The site on the Early E3 20.1 kDa glycoprotein of human adenovirus B serotype 3 poses a mixed chemical problem. Its strands and loops expose aromatic and aliphatic side chains among charged and polar groups, so a binder must cover greasy surface while leaving polar atoms with partners or water.

Target sequence: MASVTALIIASIVTVAHGQTIVHITLGHNHTLVGPPITSEVIWTKLGSVDYFDIICNKTKPIFVICNRQNLTLINVSKIYNGYYYGYDRSSSQYKNYLVRITQPKLTVPTMTIIKMANKALENFTSPTTPNEKNIPNSMIAIIAAVALGMALIIICMLLYACYYKKFQHKQDPLLNFNI

Starting 72-residue minibinder: MTKDELARRFLDALIDYYEEGGRPDPDDPDVVELRRGFEAVQENGGPEADEQLMALVAAALAYIRRERARRQ

A model of the two together, with the target as the first chain:
């Protein structure tokens, strides 16, 4: 038991240089393990929507539950991304996690659409798939529709992001860091 | 100062600030830029992100210290 504890502490020191990255699937729950306790561990989150915050037992904008040591993230979404620190003041020990929310099954369709659009717009080498059809005139119409759809989606996403940033930030480019 | 010492000083200062009733002002330009900085660093990841993260933590600590001084 003591030898295992010493190995865990050494692992923490090694990882503290590069931080521990935690990948959590969208919609799942996950528990971050805090430092070995001597008192109650206090959890903070850096980044995303809510600035740097002490987050135990919140339901908004993220839902988290603390016990004395650990932080449980409930039904994660993209706003849970960020750095989490679990800190025990009595021992001055902390753990740092970078939480990344992943959507492993959604990236492929977007890349496929982009590749099809690029094929229509450039002299890119054709994909060698047996399912590809040789219908030049119909293909031009389909590719034009896909390109317009992608452009509209991108424009909508950019407007949506700008809309959120303007309402949240008041003025993005004016912020000064005093370095 | 080591990365561990900086992190601990930040965490201690943040807890003290909250216990005093302080809260970061979400409309303060400094807080907005810190939030944008943390969001950018978390998306990039990797070893260079670690140095950038520590600079942002130092800036957040400086913000907290400034705000605590003003409240006294």
């Amino acid at each position: 038991m003591a030898s295992v504890t010493a190995l865990i502490i050494a692992s923490i020191v090694t990882v503290a240089h590069g931080q521990t990255i935690v990948h959590i699937t969208l919609g799942h729950n996950h528990t971050l393990v805090g430092p070995p306790i001597t008192s109650e561990v206090i959890w903070t989150k850096l980044g995303s929507v809510d600035y740097f915050d002490i987050i135990c037992n919140k339901t908004k904008p993220i839902f988290v539950i603390c016990n004395r040591q650990n932080l449980t993230l409930i039904n994660v979404s993209k706003i849970y991304n960020g750095y989490y620190y679990g800190y025990d003041r009595s021992s001055s020990q902390y753990k740092n996690y970078l939480v990344r929310i992943t959507q492993p099954k959604l990236t492929v369709p977007t890349m496929t659409i982009i590749k099809m659009a690029n094929k229509a717009l450039e002299n890119f080498t054709s994909p060698t798939t047996p399912n590809e059809k040789n219908i030049p005139n119909s293909m031009i119409a389909i590719i034009a529709a896909v390109a317009l759809g992608m452009a509209l989606i991108i424009i909508c996403m950019l407007l949506y992001a700008c809309y959120y940033k303007k309402f949240q930030h008041k003025q993005d480019p004016l912020l000064n860091f005093n370095i | 100062m080591t990365k561990d010492e900086l992190a601990r000083r930040f965490l201690d200062a943040l807890i003290d600030y909250y216990e005093e009733g302080g809260r970061p002002d979400p409309d303060d330009p400094d807080v907005v830029e810190l939030r944008r900085g943390f969001e950018a660093v978390q998306e990039n990841g990797g070893p260079e992100a670690d140095e950038q993260l520590m600079a942002l933590v130092a800036a957040a600590l400086a913000y907290i210290r400034r705000e605590r001084a003003r409240r006294q």

Every effect described here is judged from a predicted complex, so structures and outcomes alike are computed, not measured.

Initially, binder helix 1 lies across target Tyr85, Tyr87 and Tyr94, helix 2 runs from target Tyr51 to Tyr83, and all three helices touch target Phe52. Each round alters the working design, the best binder so far. Residues belong to the binder unless marked as the target's.

Problem 1. What does Val41→Ala in helix 2 do?

Solution. It is predicted to strengthen binding and is kept. Alanine still rests against target Tyr83 and adds a backbone hydrogen bond to it, although Pro26 loses target Tyr51. The smaller side chain may let the backbone approach more closely.

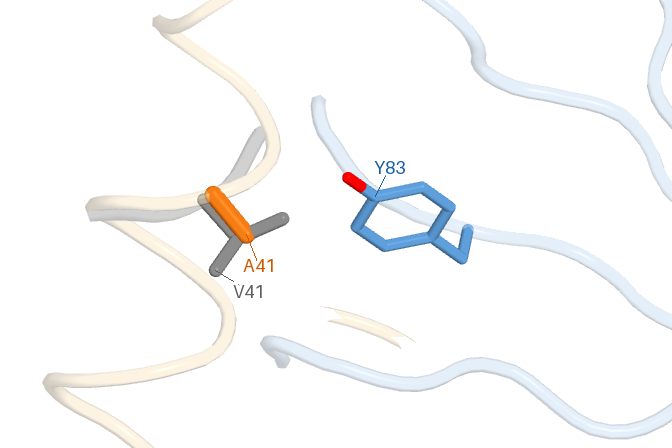
Val41→Ala beside target Tyr83, with the old side chain gray, the new one orange and target residues blue. In every panel, a dashed line is a polar contact in that particular model; some don't hold up in repeat predictions, and the text doesn't count them.

Problem 2. How does Glu39→Ala in helix 2 fare?

Solution. Predicted binding is essentially unchanged, so the working design stays. Glutamate only grazes target Gly47, while alanine meets target Ser48, suggesting that the charge contributes little here.

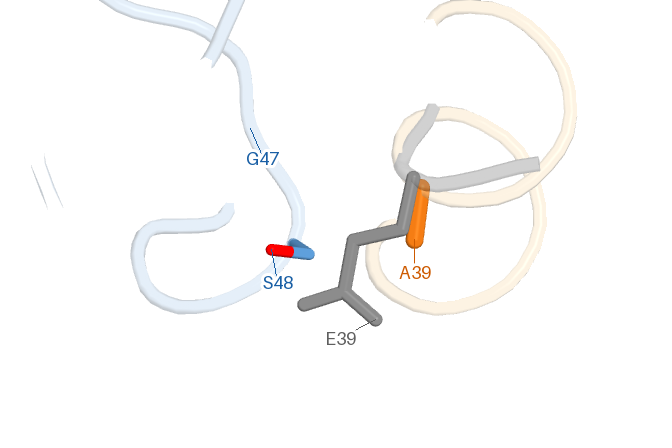
Glu39→Ala with target Gly47 and Ser48.

Problem 3. What follows from Thr2→Ser, near the N-terminus?

Solution. It comes out behind in the prediction and is dropped. Neither residue steadily touches the target, so local contacts offer no explanation. Elsewhere, some contacts appear while Phe10 and Leu14 lose target Phe52 and Ile54, respectively.

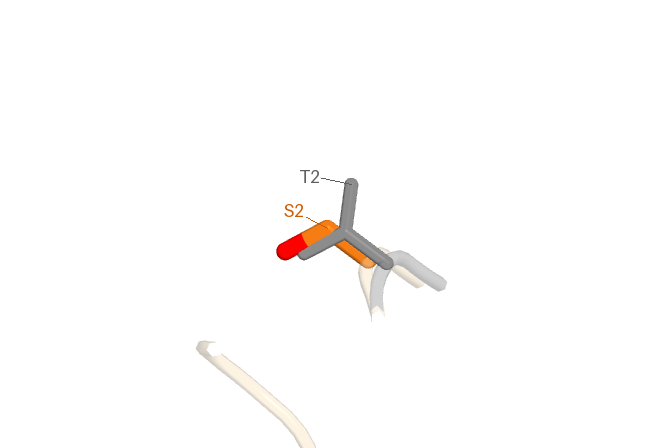
Thr2→Ser, with no target residue near enough to show.

Problem 4. What is the effect of Arg35→Ala/Gln42→Ala in helix 2?

Solution. Predicted binding is improved, and both are carried forward. Position 35 keeps target Ser48 and trades target Val49 for Tyr51. Ala42 gives up hydrogen bonds to target Gly82 and Tyr83 but sits against both, while Phe38 gains target Phe52. Short, helix-favoring side chains may seat the helix better, though this round cannot divide the credit.

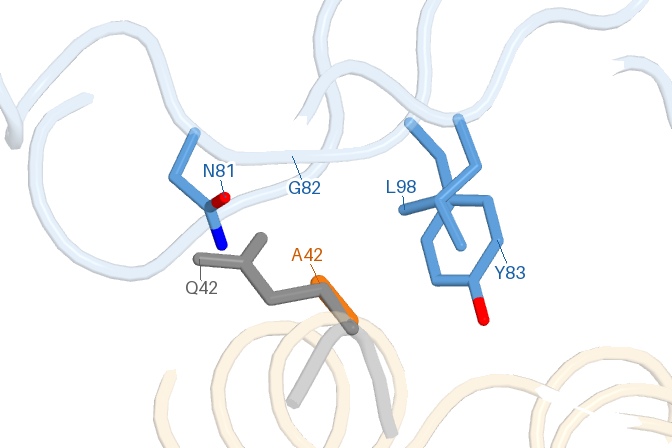
Gln42→Ala near target Asn81, Gly82 and Tyr83, with the old binder overlaid on the new pose.

Problem 5. How does helix 2 respond to Val31→Met/Phe38→Trp?

Solution. The pair is predicted to weaken binding greatly and is discarded. Val31 touches target Tyr51, and Phe38 target Leu46 and Phe52, but their replacements lie around target Leu7 in a different pose. The added bulk may not fit the original site.

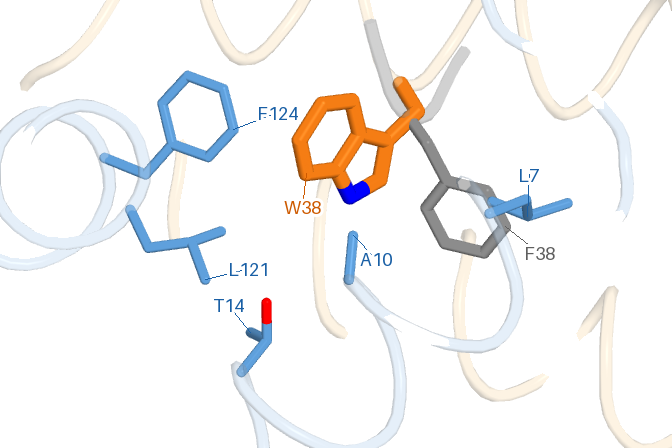
Phe38→Trp in overlay, with target Leu7, Ala10, Leu121 and Phe124.

Problem 6. What happens with Ile15→Tyr/Phe38→Arg, in helices 1 and 2?

Solution. Predicted binding is sharply reduced, and neither is kept. Tyr15 retains target Ile42 and Arg89 but loses target Tyr87. Arg38 makes no lasting contact where phenylalanine covered target Leu46 and Phe52. A charge probably suits that hydrophobic patch poorly, although either substitution could be costly.

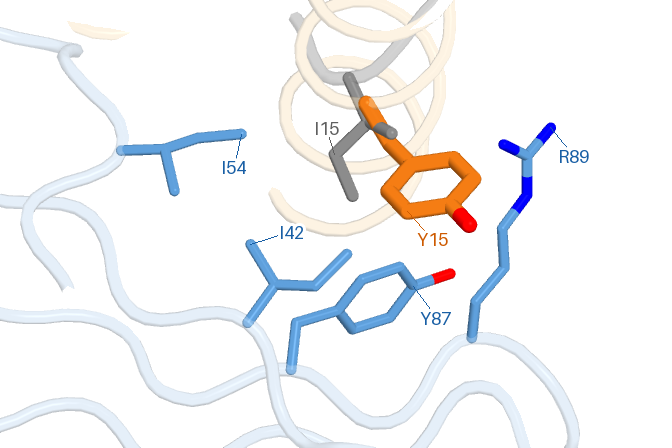
Ile15→Tyr among target Ile42, Ile54, Tyr87 and Arg89.

Problem 7. What about Ile15→Tyr/Pro26→Asp/Ala42→Met, spanning the first two helices and their connecting loop?

Solution. The variant falls far behind in the prediction and is dropped. It has no reliable placement, so its contacts cannot be read. The original residues touch target Tyr87, Tyr51 and Tyr83, respectively, so three separate patches may be disturbed.

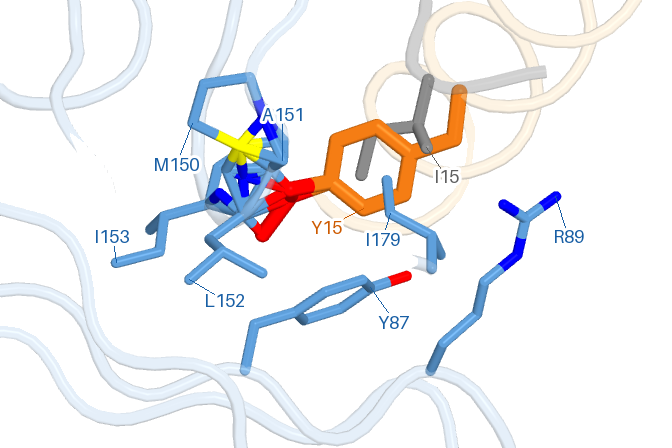
Ile15→Tyr in overlay, with target Tyr87, Arg89 and Met150 to Ile153.

Problem 8. What does Ala35→Arg in helix 2 do?

Solution. It probably diminishes predicted binding, so alanine stays. Arginine keeps target Ser48 and Tyr51 and adds a hydrogen bond to the latter, but Phe10 and Phe38 both lose target Phe52. One polar bond may not repay the lost aromatic packing.

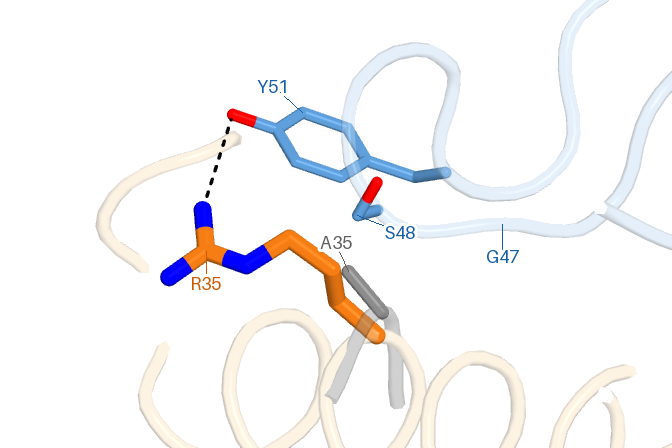
Ala35→Arg beside target Gly47, Ser48 and Tyr51.

Problem 9. How does Pro26→Met/Glu43→Ser, in the loop and helix 2, compare?

Solution. Predicted binding is reduced, and the pair is set aside. Met26 reaches target Asp50 as well as Tyr51, and Ser43 preserves the backbone hydrogen bond to target Arg100. However, Phe10 loses target Phe52 and Tyr18 loses packing against target Asp53. Removing proline might also loosen the loop.

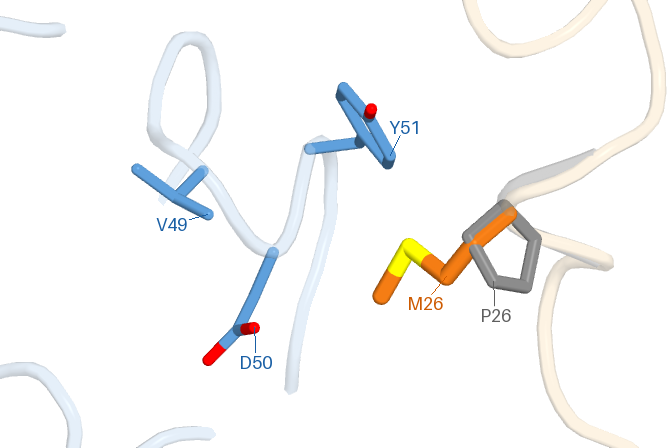
Pro26→Met in overlay, with target Val49, Asp50 and Tyr51.

Problem 10. What results from Glu39→Lys/Ala42→Tyr in helix 2?

Solution. Predicted binding drops steeply, and the working design stands. Glu39 hydrogen-bonds to target Ser48 and Ala42 fits against target Gly82 and Tyr83, whereas the variant finds no trustworthy pose. Crowding at 42 and charge reversal at 39 are both possible causes.

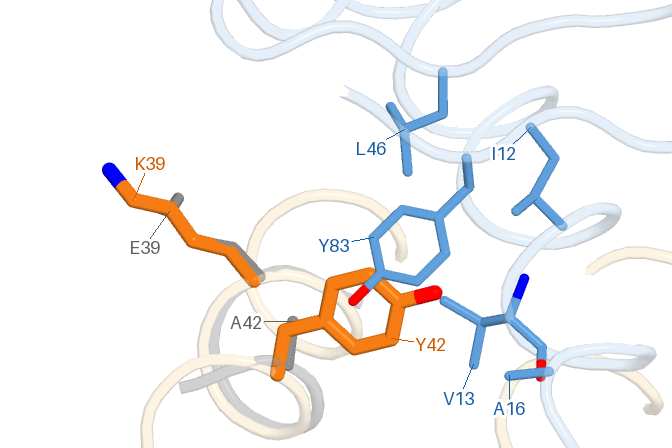
Glu39→Lys/Ala42→Tyr in overlay, with target Ile12, Val13, Ala16, Leu46 and Tyr83.

Problem 11. What happens with Ala7→Thr/Glu39→Ala/Asn44→Arg, in helices 1 and 2?

Solution. The trio is predicted to boost binding and joins the working design. Thr7 keeps target Tyr94 and adds target Tyr85, while Leu14 gains target Phe52. Ala39 exchanges a hydrogen bond to target Ser48 for contact with target Gly47, and Arg44 only brushes target Arg100, losing a backbone hydrogen bond. Fuller coverage of the rings may outweigh those losses, but no substitution is isolated.

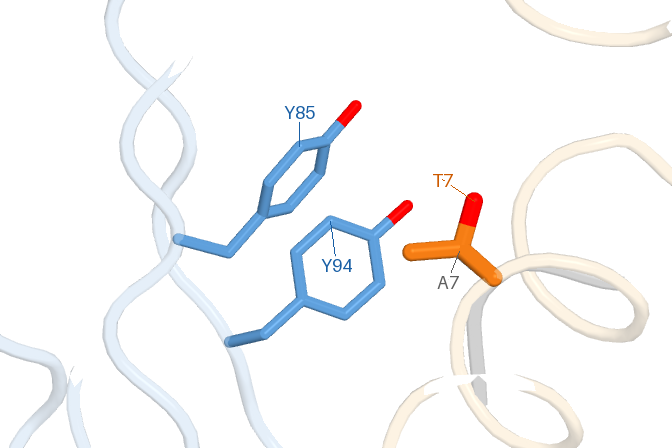
Ala7→Thr in overlay, with target Tyr85 and Tyr94.

Problem 12. How does helix 1 respond to Lys3→Pro/Thr7→Val?

Solution. The prediction is about level, so neither is adopted. Lys3 skims target Tyr94, whereas proline meets target His17. Valine touches the same two target tyrosines as threonine, suggesting that branched shape matters more than the hydroxyl.

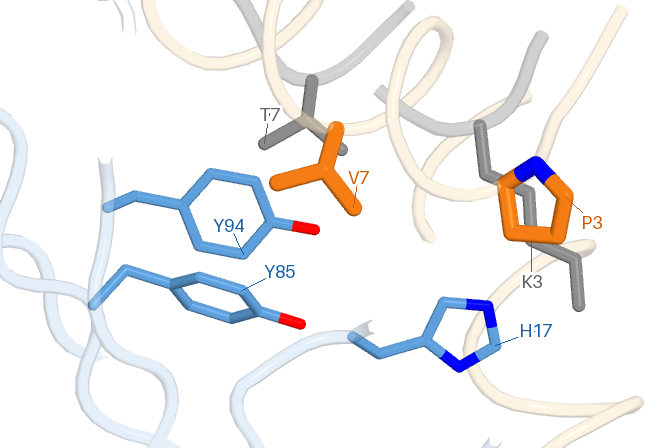
Lys3→Pro/Thr7→Val with target His17, Tyr85 and Tyr94.

Problem 13. What follows from Asp4→Leu/Leu14→Trp/Phe38→Val, in helices 1 and 2?

Solution. The set is predicted to weaken binding severely and is rejected. No dependable pose emerges. Leucine cannot supply the side-chain hydrogen bond from Asp4 to target Tyr94, and resizing two neighbors of target Phe52 may spoil the fit around that ring.

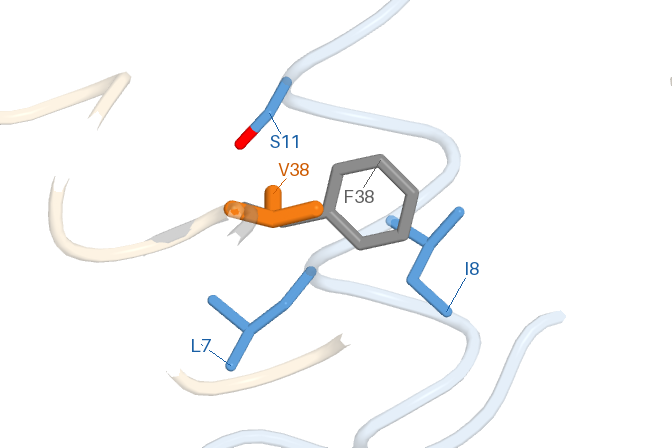
Phe38→Val in overlay, with target Leu7, Ile8 and Ser11.

Problem 14. How does Thr7→Val/Phe10→Ile/Leu34→Phe fare in the same helices?

Solution. It comes out far behind in the prediction and is dropped. Its placement is uncertain. Val7 was tolerated in round 12, which points toward the other two substitutions. Phe10 and Leu34 both touch target Phe52, where shape seems to matter beyond hydrophobicity alone.

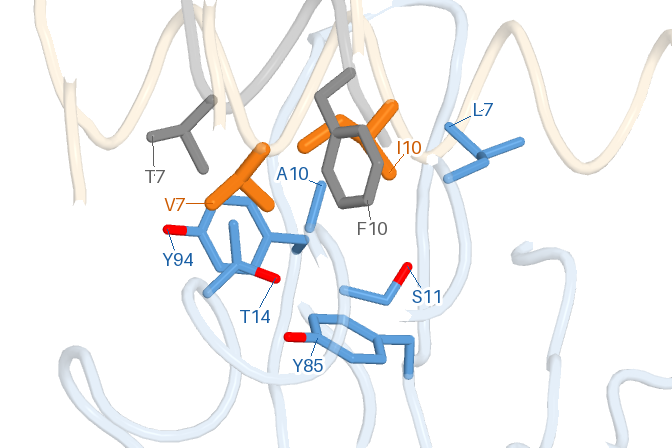
Thr7→Val/Phe10→Ile in overlay, with target Leu7, Ala10, Tyr85 and Tyr94.

Problem 15. What is the effect of Ala41→Ile/Ala42→Glu/Arg44→Asn in helix 2?

Solution. Predicted binding is reduced, and none is kept. Ile41 touches target Tyr83 without the backbone hydrogen bond. Glu42 leaves target Gly82 and Tyr83 to hydrogen-bond with target Ser48 and Arg100, and Asn44 has no stable partner. Larger residues at 41 and 42 may displace the helix, consistent with Leu34 losing target Phe52.

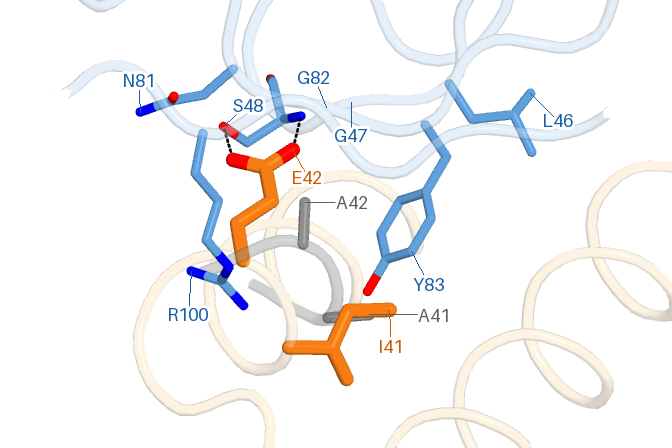
Ala41→Ile/Ala42→Glu with target Gly47, Ser48, Gly82, Tyr83 and Arg100.

Problem 16. What about Asp12→Trp/Glu43→Asn, in helices 1 and 2?

Solution. The pair is predicted to diminish binding greatly and is discarded. The variant cannot be placed with confidence. Asp12 hydrogen-bonds to target Tyr87 and forms a salt bridge with target Arg89, whereas Glu43 bonds to target Arg100 through its backbone. Losing the Asp12 carboxylate is therefore the likelier, though unproven, cause.

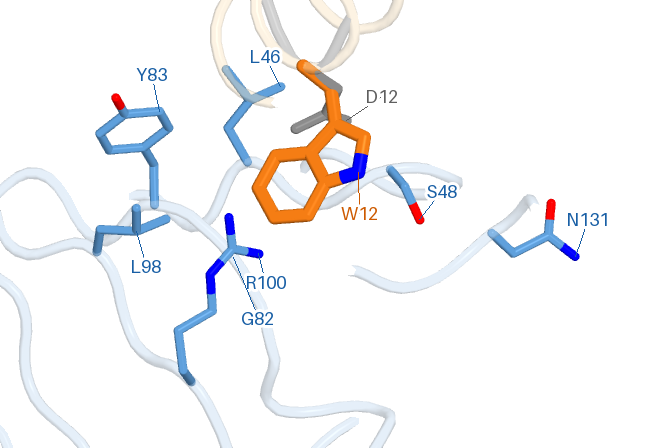
Asp12→Trp in overlay, with target Leu46, Tyr83, Leu98 and Arg100.

Problem 17. What does Phe38→Leu in helix 2 do?

Solution. It is predicted to weaken binding, so phenylalanine stays. Leucine holds target Leu46 but misses target Phe52, which Phe10 and Leu14 also lose. The ring at 38 appears to help organize this hydrophobic cluster.

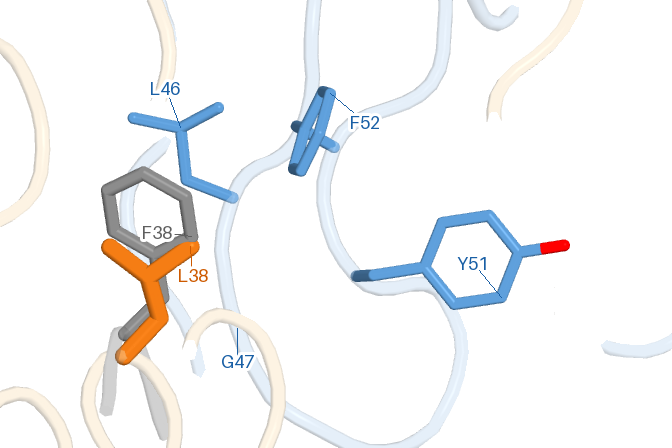
Phe38→Leu with target Leu46, Gly47, Tyr51 and Phe52.

The best design comes from round 11 and is far ahead of the start in the prediction. It carries Ala7→Thr/Arg35→Ala/Glu39→Ala/Val41→Ala/Gln42→Ala/Asn44→Arg.

Final sequence: MTKDELTRRFLDALIDYYEEGGRPDPDDPDVVELARGFAAAAERGGPEADEQLMALVAAALAYIRRERARRQ

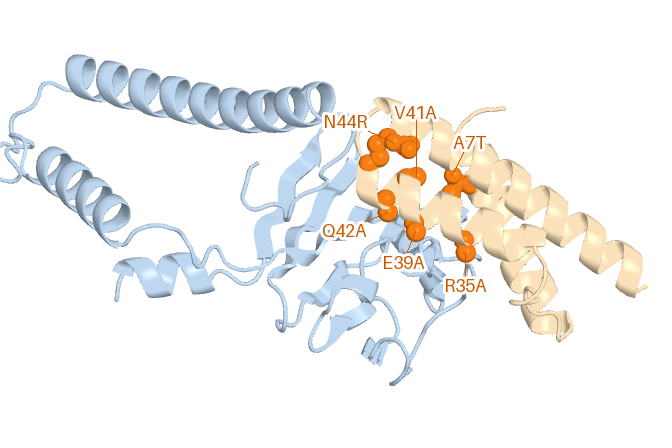
The final complex, with the target pale blue, the binder pale orange and side chains that differ from the start as orange spheres.

The predictions favor a closely fitted hydrophobic cluster around target Phe52, built from Phe10, Leu14, Leu34 and Phe38 and backed by helix 3. The clearest evidence is at 38, where phenylalanine outperforms leucine. Along helix 1, the favored designs have a small branched residue at 7 against target Tyr85 and Tyr94, aliphatic Leu11 and Ile15 over the strands, and acidic Asp12, Asp16 and Glu19 around target Arg89. Helix 2 does best with alanine at 41 and probably at 35 and 42, and accepts it at 39.

The predictions argue against bulk facing target Gly82 and Tyr83, reshaping the cluster around target Phe52, and removing the acid at 12, although much of that evidence comes from combined substitutions.